# Nanobody interface changes against a bacterial DUF4160 domain-containing protein

The target is a DUF4160 domain-containing protein from Bacteria.

Target sequence: MKATLRYFSKNRIQGRYVVELSIHEVAESRKYPDGIKYGLICRDLGTGDYVLMDNHHPKGPHVHVNDTEFTYDYVSDDQLIEDFKMLVLKELGLKL

Starting nanobody, numbered sequentially rather than by an antibody scheme: EVQLVESGGGLVKPGGSLRLSCAASGRTSDFLVMAWFRQAPGKEREFVSAIYLDGRTYYADSVKGRFTISRDNAKNSLYLQMNSLRAEDTAVYYCAATNNLRRPYRPESYDYWGQGTLVTVSS

In silico complex, binder last:
Amino acid sequence: MKATLRYFSKNRIQGRYVVELSIHEVAESRKYPDGIKYGLICRDLGTGDYVLMDNHHPKGPHVHVNDTEFTYDYVSDDQLIEDFKMLVLKELGLKL
Amino acid sequence: EVQLVESGGGLVKPGGSLRLSCAASGRTSDFLVMAWFRQAPGKEREFVSAIYLDGRTYYADSVKGRFTISRDNAKNSLYLQMNSLRAEDTAVYYCAATNNLRRPYRPESYDYWGQGTLVTVSS
């Protein structure tokens, strides 16, 4: 089994921000122990600043805020999205 | 340098109330998560409550409905209002903070810790 889409959104906001949210259900494995694959990004095209959250192999779950990186623990899709919105507001000043 | 300093502990009778404060200095209003933990003698440090920068809150089942966590980012402060106190709430209470988004229930998720304030609930 490959992947089952749970949530997808792609938007351009104010002609300045590109926001893409992708959440898929996948088979539980060493690569994806939570059975989920996600990629969430918001990029400010004017400054080049961005917030990225993804769990793609081989790096696994992580968050990038420009050049800063830290690990992330998935709990639920709702928490993942709320954490992303919190980071975007904090770092880019955009309320999603 | 980040410092967290707790205050407000003391002796209180069962059913009473206390309000704990934690003053953060150094790097302050940008903590993604702040939390209270507690440790009774002979026990492991346990999660009490956490609050996220956006205001989301989480509580241990044992304190839900009795304790209220809040934060004031302008004052760089964390609070815990403790009502209906019980003998089993007796512990040293610790303020904790982090700029990571790891599981909030685990002490390992937090980078900064205060020295603790003692709460004693006794007849």

All structures are computed models, and all effects on binding are predicted from them rather than measured.

## The target's helical surface and adjoining loop

Step 1 makes the change Tyr52Ser in CDR2 of the starting nanobody, which is the first reference. Tyr52 hydrogen-bonds to target Gln79 and rests against target Met86. Predicted binding is much weaker, and the variant cannot be placed reliably on the target. Serine keeps a hydroxyl but is probably too short to replace the ring against Met86.

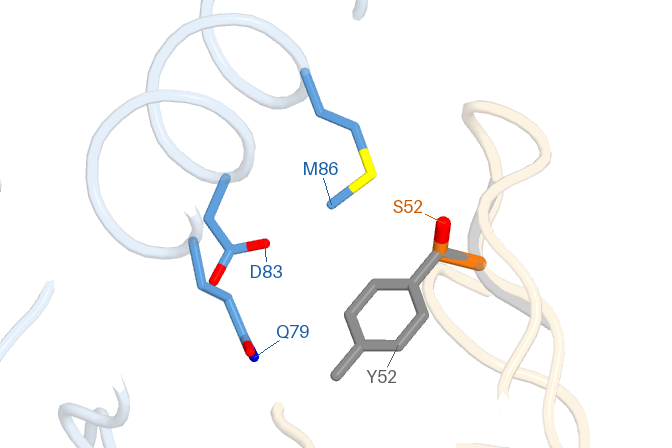
Tyr52Ser laid onto the reference pose, with the old side chain in gray, the new one in orange, and target Gln79, Asp83 and Met86 in blue. The close-ups each come from a single predicted structure, whose polar contacts are dashed; a bond that most other predictions lack is treated as absent in the text.

Step 2, again from the starting design, makes Leu32Phe in CDR1, where leucine contacts target Leu87 and Lys90. The variant scores far below the reference. No dependable binding geometry emerges, so contacts cannot explain the loss, but a larger hydrophobic side chain is evidently not enough here.

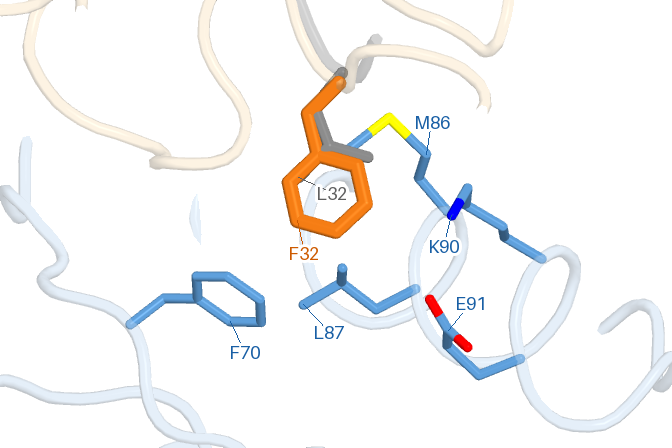
Leu32Phe with target Phe70, Met86, Leu87, Lys90 and Glu91.

Step 3 introduces Arg103Tyr in CDR3. Arg103 lies against Asp73 in a target loop and forms a backbone hydrogen bond with it. The change is predicted to boost binding, and this variant becomes the reference. Tyr103 keeps both interactions and also reaches target Val75, while binder Leu53 gains contact with target Met86. The ring plausibly offers the nonpolar valine a better partner than a flexible, charged arginine does.

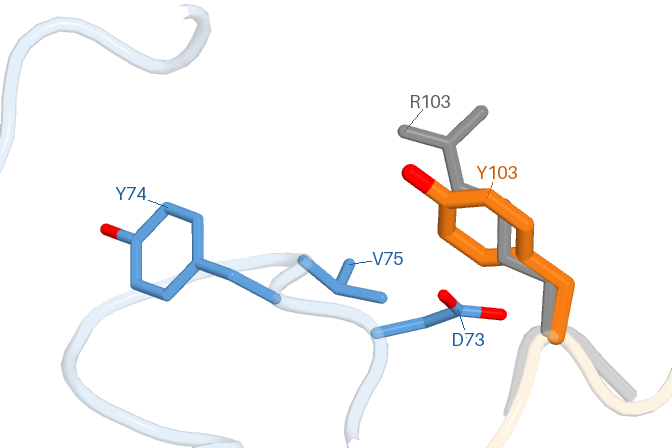
Arg103Tyr with target Asp73, Tyr74 and Val75.

## CDR2 and CDR3 around target Met86

Step 4 adds Leu53Glu to the reference, which now carries Tyr103. This CDR2 leucine touches target Met86 and Lys90. The calculation strongly disfavors the change and leaves the binding mode uncertain. Although glutamate could in principle pair with lysine, the position probably depends on nonpolar contact with the methionine and the hydrocarbon part of the lysine.

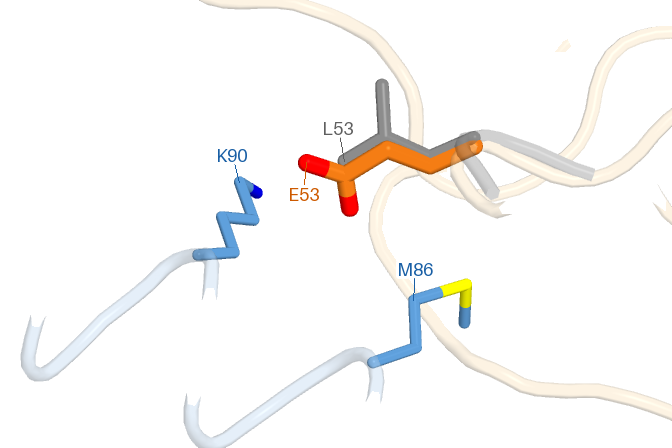
Leu53Glu laid onto the reference pose beside target Met86 and Lys90.

In step 5, Arg56His replaces a CDR2 arginine that lies along target Glu82 and forms a salt bridge with target Asp83. Predicted binding is far weaker, with no well-defined complex. Histidine is shorter and mostly uncharged at neutral pH, so it is unlikely to sustain the salt bridge.

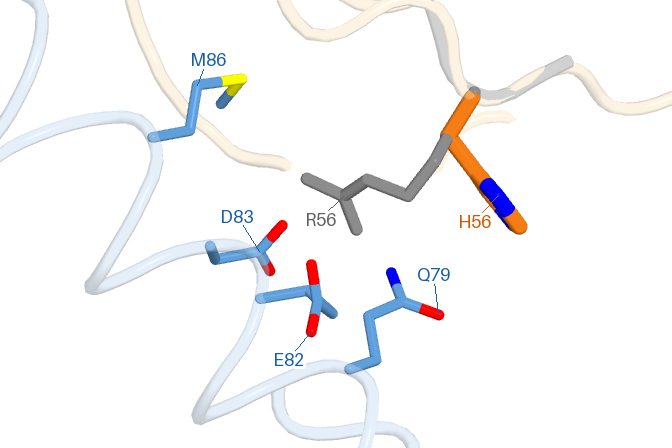
Arg56His overlaid on the reference pose, with target Gln79, Glu82, Asp83 and Met86.

Step 6 makes Asn99Val in CDR3, at a residue that only grazes target Phe70 and Lys90. The variant scores far below the reference. Val99 retains just a marginal contact with Phe70, and binder Leu53 loses its contact with target Met86. These small differences hardly explain so large a drop. Asparagine may help shape CDR3 in a way that the branched, nonpolar valine cannot.

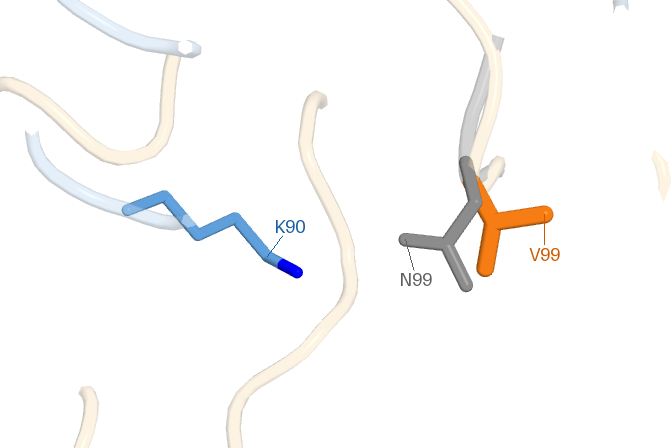
Asn99Val with target Lys90.

Step 7 tests Asp54Met in CDR2. Asp54 contacts target Met86 and sits near target Glu82, which shares its negative charge. The change is predicted to diminish binding sharply, and the variant's placement is unreliable. Removing a repulsion would ordinarily be expected to help, so aspartate may contribute something its contacts do not reveal.

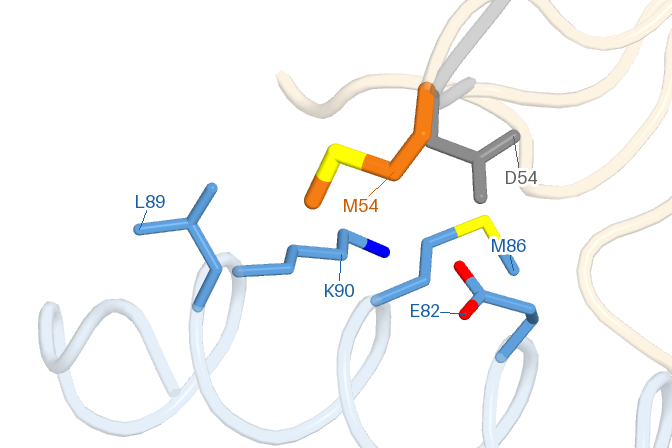
Asp54Met laid onto the reference pose, with target Glu82, Met86, Leu89 and Lys90.

Step 8 makes Arg56Ile, exchanging the arginine that meets target Glu82 and Asp83 for a branched hydrocarbon. The calculation strongly disfavors it and finds no convincing arrangement of the two proteins. A likely reason is that isoleucine offers this acidic patch neither charge nor hydrogen bonds.

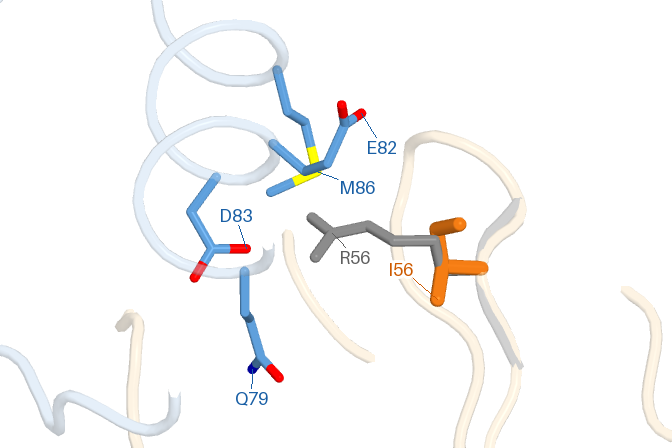
Arg56Ile superimposed on the reference pose near target Gln79, Glu82, Asp83 and Met86.

Step 9 introduces Leu101Arg in CDR3. Leu101 nestles among target Phe70, Tyr72, Asp83, Met86 and Leu87, and its backbone hydrogen-bonds to that of target Asp73. Predicted binding is much weaker, and the complex is poorly defined. Despite the nearby Asp83, this site is mostly hydrophobic, and burying a long, charged side chain there is probably costly.

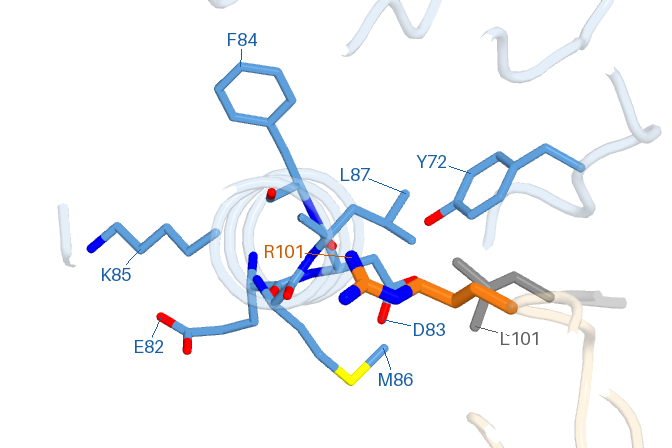
Leu101Arg laid onto the reference pose, with target residues including Tyr72, Asp83, Met86 and Leu87.

Step 10 makes Tyr52Val. In the current reference, Tyr52 still rests against target Met86 but shows no hydrogen bond to target Gln79. The variant scores far below the reference and has no trustworthy pose. Together with the serine result, this suggests that the ring's reach and broad surface matter, since neither a small polar nor a small nonpolar residue replaces it.

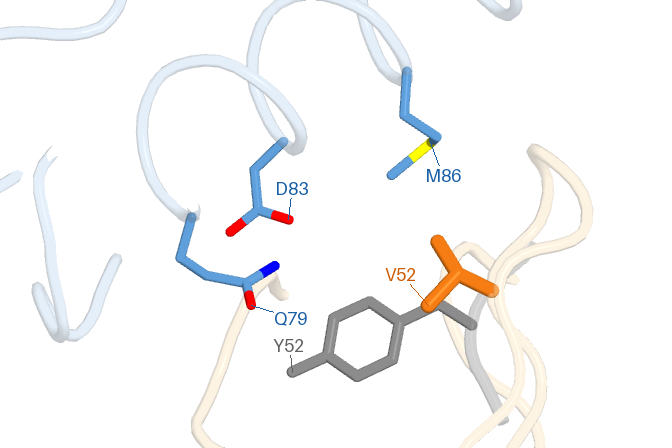
Tyr52Val with target Gln79, Asp83 and Met86.

In step 11, Asp54Val puts a compact hydrophobic residue in place of the aspartate next to target Glu82 and Met86. The change is predicted to diminish binding greatly, and no new contacts can be assigned with confidence. Valine is close to aspartate in size, so methionine's length alone is unlikely to explain the earlier loss at this position.

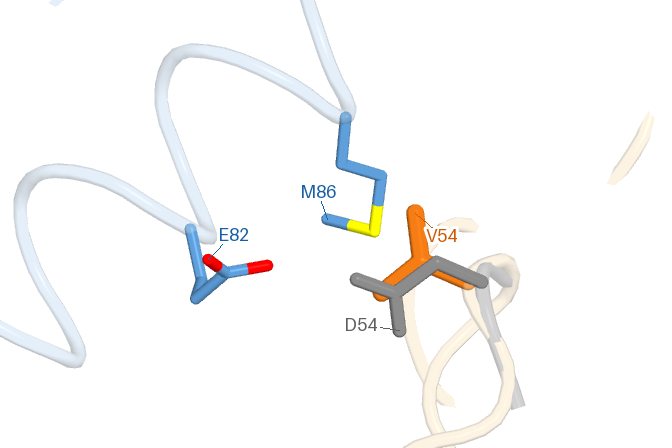
Asp54Val overlaid on the reference pose beside target Glu82 and Met86.

Step 12 makes Asp54Asn, which removes the charge near target Glu82 while roughly preserving the polar shape that touches target Met86. Predicted binding is again far weaker, and the nanobody's position is uncertain. So conservative a change points to the carboxylate itself, perhaps as a support for the CDR2 turn, although the target contacts do not establish this.

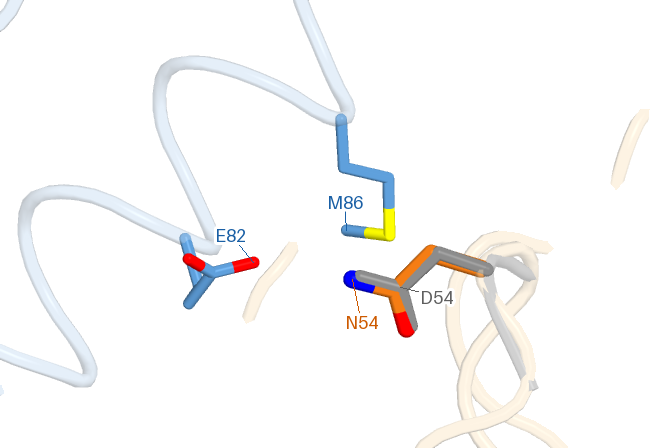
Asp54Asn laid onto the reference pose beside target Glu82 and Met86.

## Contacts at target Asp73, Glu82 and Asp83

Step 13 tests Arg102Leu in CDR3, where arginine leans against target Asp73. The variant scores below the reference. Leu102 touches target Tyr72 as well as Asp73, and binder Tyr52 regains its hydrogen bond to target Gln79. However, binder Asn100 and Leu101 both lose contact with target Phe70. The gains appear to be outweighed by poorer seating of CDR3, and possibly by the loss of a positive charge beside Asp73.

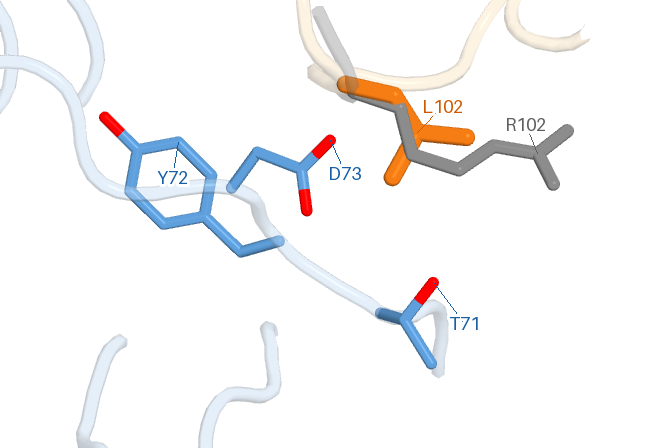
Arg102Leu with target Thr71, Tyr72 and Asp73.

Step 14 introduces Asp54Tyr, placing an aromatic ring where aspartate borders target Glu82 and Met86. The calculation strongly disfavors the change and yields no reliable binding mode. Methionine, valine, asparagine and tyrosine differ widely in size and polarity, so their shared lack of the carboxylate is the simplest explanation.

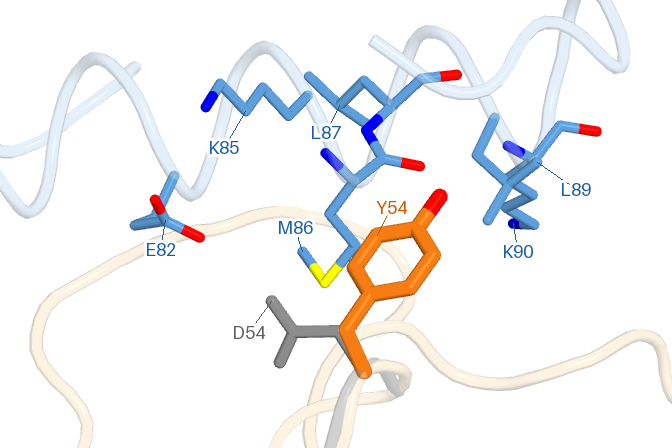
Asp54Tyr superimposed on the reference pose, with target residues including Glu82, Lys85, Met86 and Lys90.

Step 15 makes Arg56Tyr at the residue that touches target Glu82 and pairs with target Asp83. Predicted binding is much weaker, and the interface cannot be modelled with confidence. Tyrosine can donate a hydrogen bond, but a neutral hydroxyl is probably a poor substitute for a positive charge between these acids.

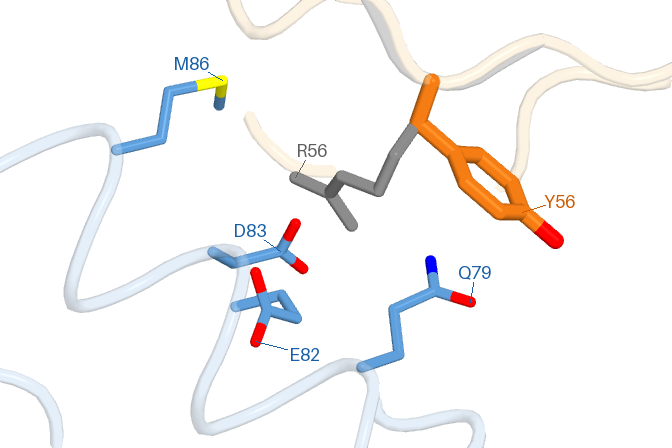
Arg56Tyr laid onto the reference pose, with target Gln79, Glu82, Asp83 and Met86.

In step 16, Arg56Phe replaces the same partner of target Glu82 and Asp83 with a wholly nonpolar ring. The variant scores far below the reference, with its orientation unresolved. As with histidine, isoleucine and tyrosine, the result is consistent with a need for arginine's combination of length and charge.

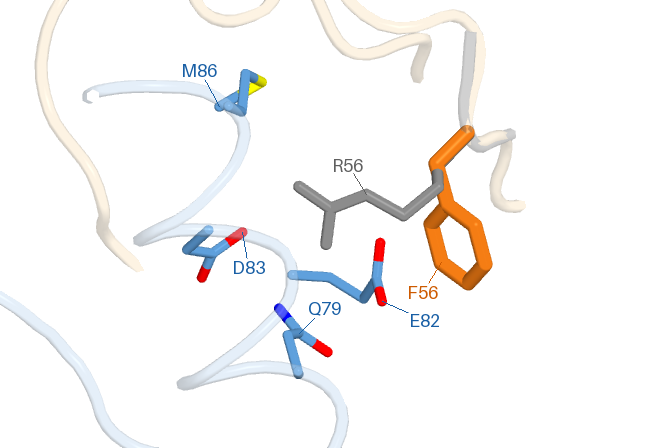
Arg56Phe overlaid on the reference pose, with target Gln79, Glu82, Asp83 and Met86.

## CDR1 beside target Leu87 and Lys90

Step 17 makes Leu32Tyr, at the CDR1 leucine that contacts target Leu87 and Lys90. Predicted binding is stronger, and the variant becomes the reference. Tyr32 lies against target Phe70, Met86 and Leu87 and hydrogen-bonds to target Glu91, while target Lys90 now forms a salt bridge with binder Asp30. Phenylalanine was strongly disfavored here, which suggests that the hydroxyl anchors the ring through Glu91. The comparison is imperfect, however, because Leu32Phe was tested before Tyr103 was present.

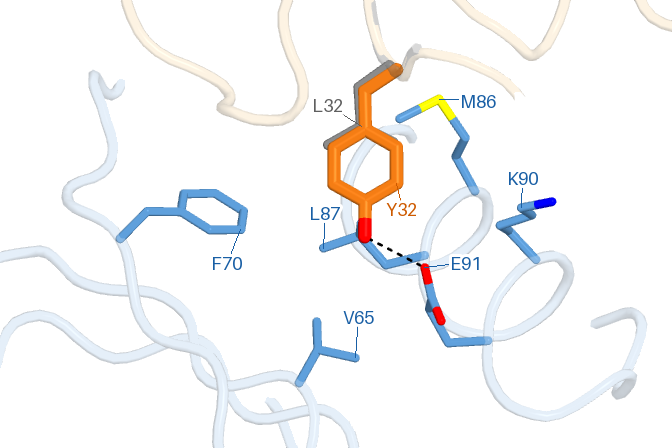
Leu32Tyr with target Val65, Phe70, Met86, Leu87, Lys90 and Glu91.

## The interface as a whole

The best design overall carries Arg103Tyr and Leu32Tyr. It scores far above the starting nanobody, and its interface is predicted with moderate confidence.

Final sequence: EVQLVESGGGLVKPGGSLRLSCAASGRTSDFYVMAWFRQAPGKEREFVSAIYLDGRTYYADSVKGRFTISRDNAKNSLYLQMNSLRAEDTAVYYCAATNNLRYPYRPESYDYWGQGTLVTVSS

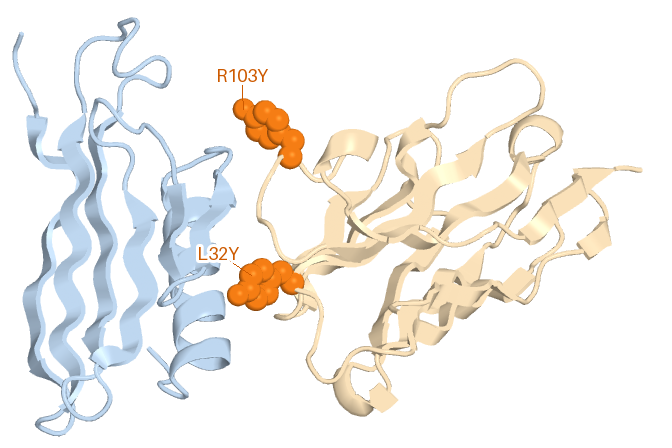
The final complex, with the target in pale blue, the nanobody in pale orange, and the changed side chains Tyr32 and Tyr103 as orange spheres.

The predictions favor a binder that covers the hydrophobic patch formed by target Phe70, Met86 and Leu87 while pairing with the charges around it. Binder Leu101 occupies the centre, and the ring of Tyr52 and the nonpolar Leu53 both meet target Met86. Tyrosine is preferred at binder position 32, where it joins hydrophobic contact to a hydrogen bond with target Glu91, and at position 103, where it reaches target Val75.

Around this core, the modelled interface uses backbone hydrogen bonds from binder positions 101 and 103 to target Asp73, and a long, positive side chain at position 56 for target Asp83. Binder Asp30 pairs with target Lys90 and binder Tyr58 hydrogen-bonds to target Gln79, though neither binder position was varied.

The calculations disfavor charge at binder positions 53 and 101, small residues at 52, neutral replacements at 56 and, in the starting background, phenylalanine at 32. They also favor keeping Asp54, Asn99 and Arg102, which shows that an apparent charge conflict or a sparse set of contacts does not necessarily make a residue free to change.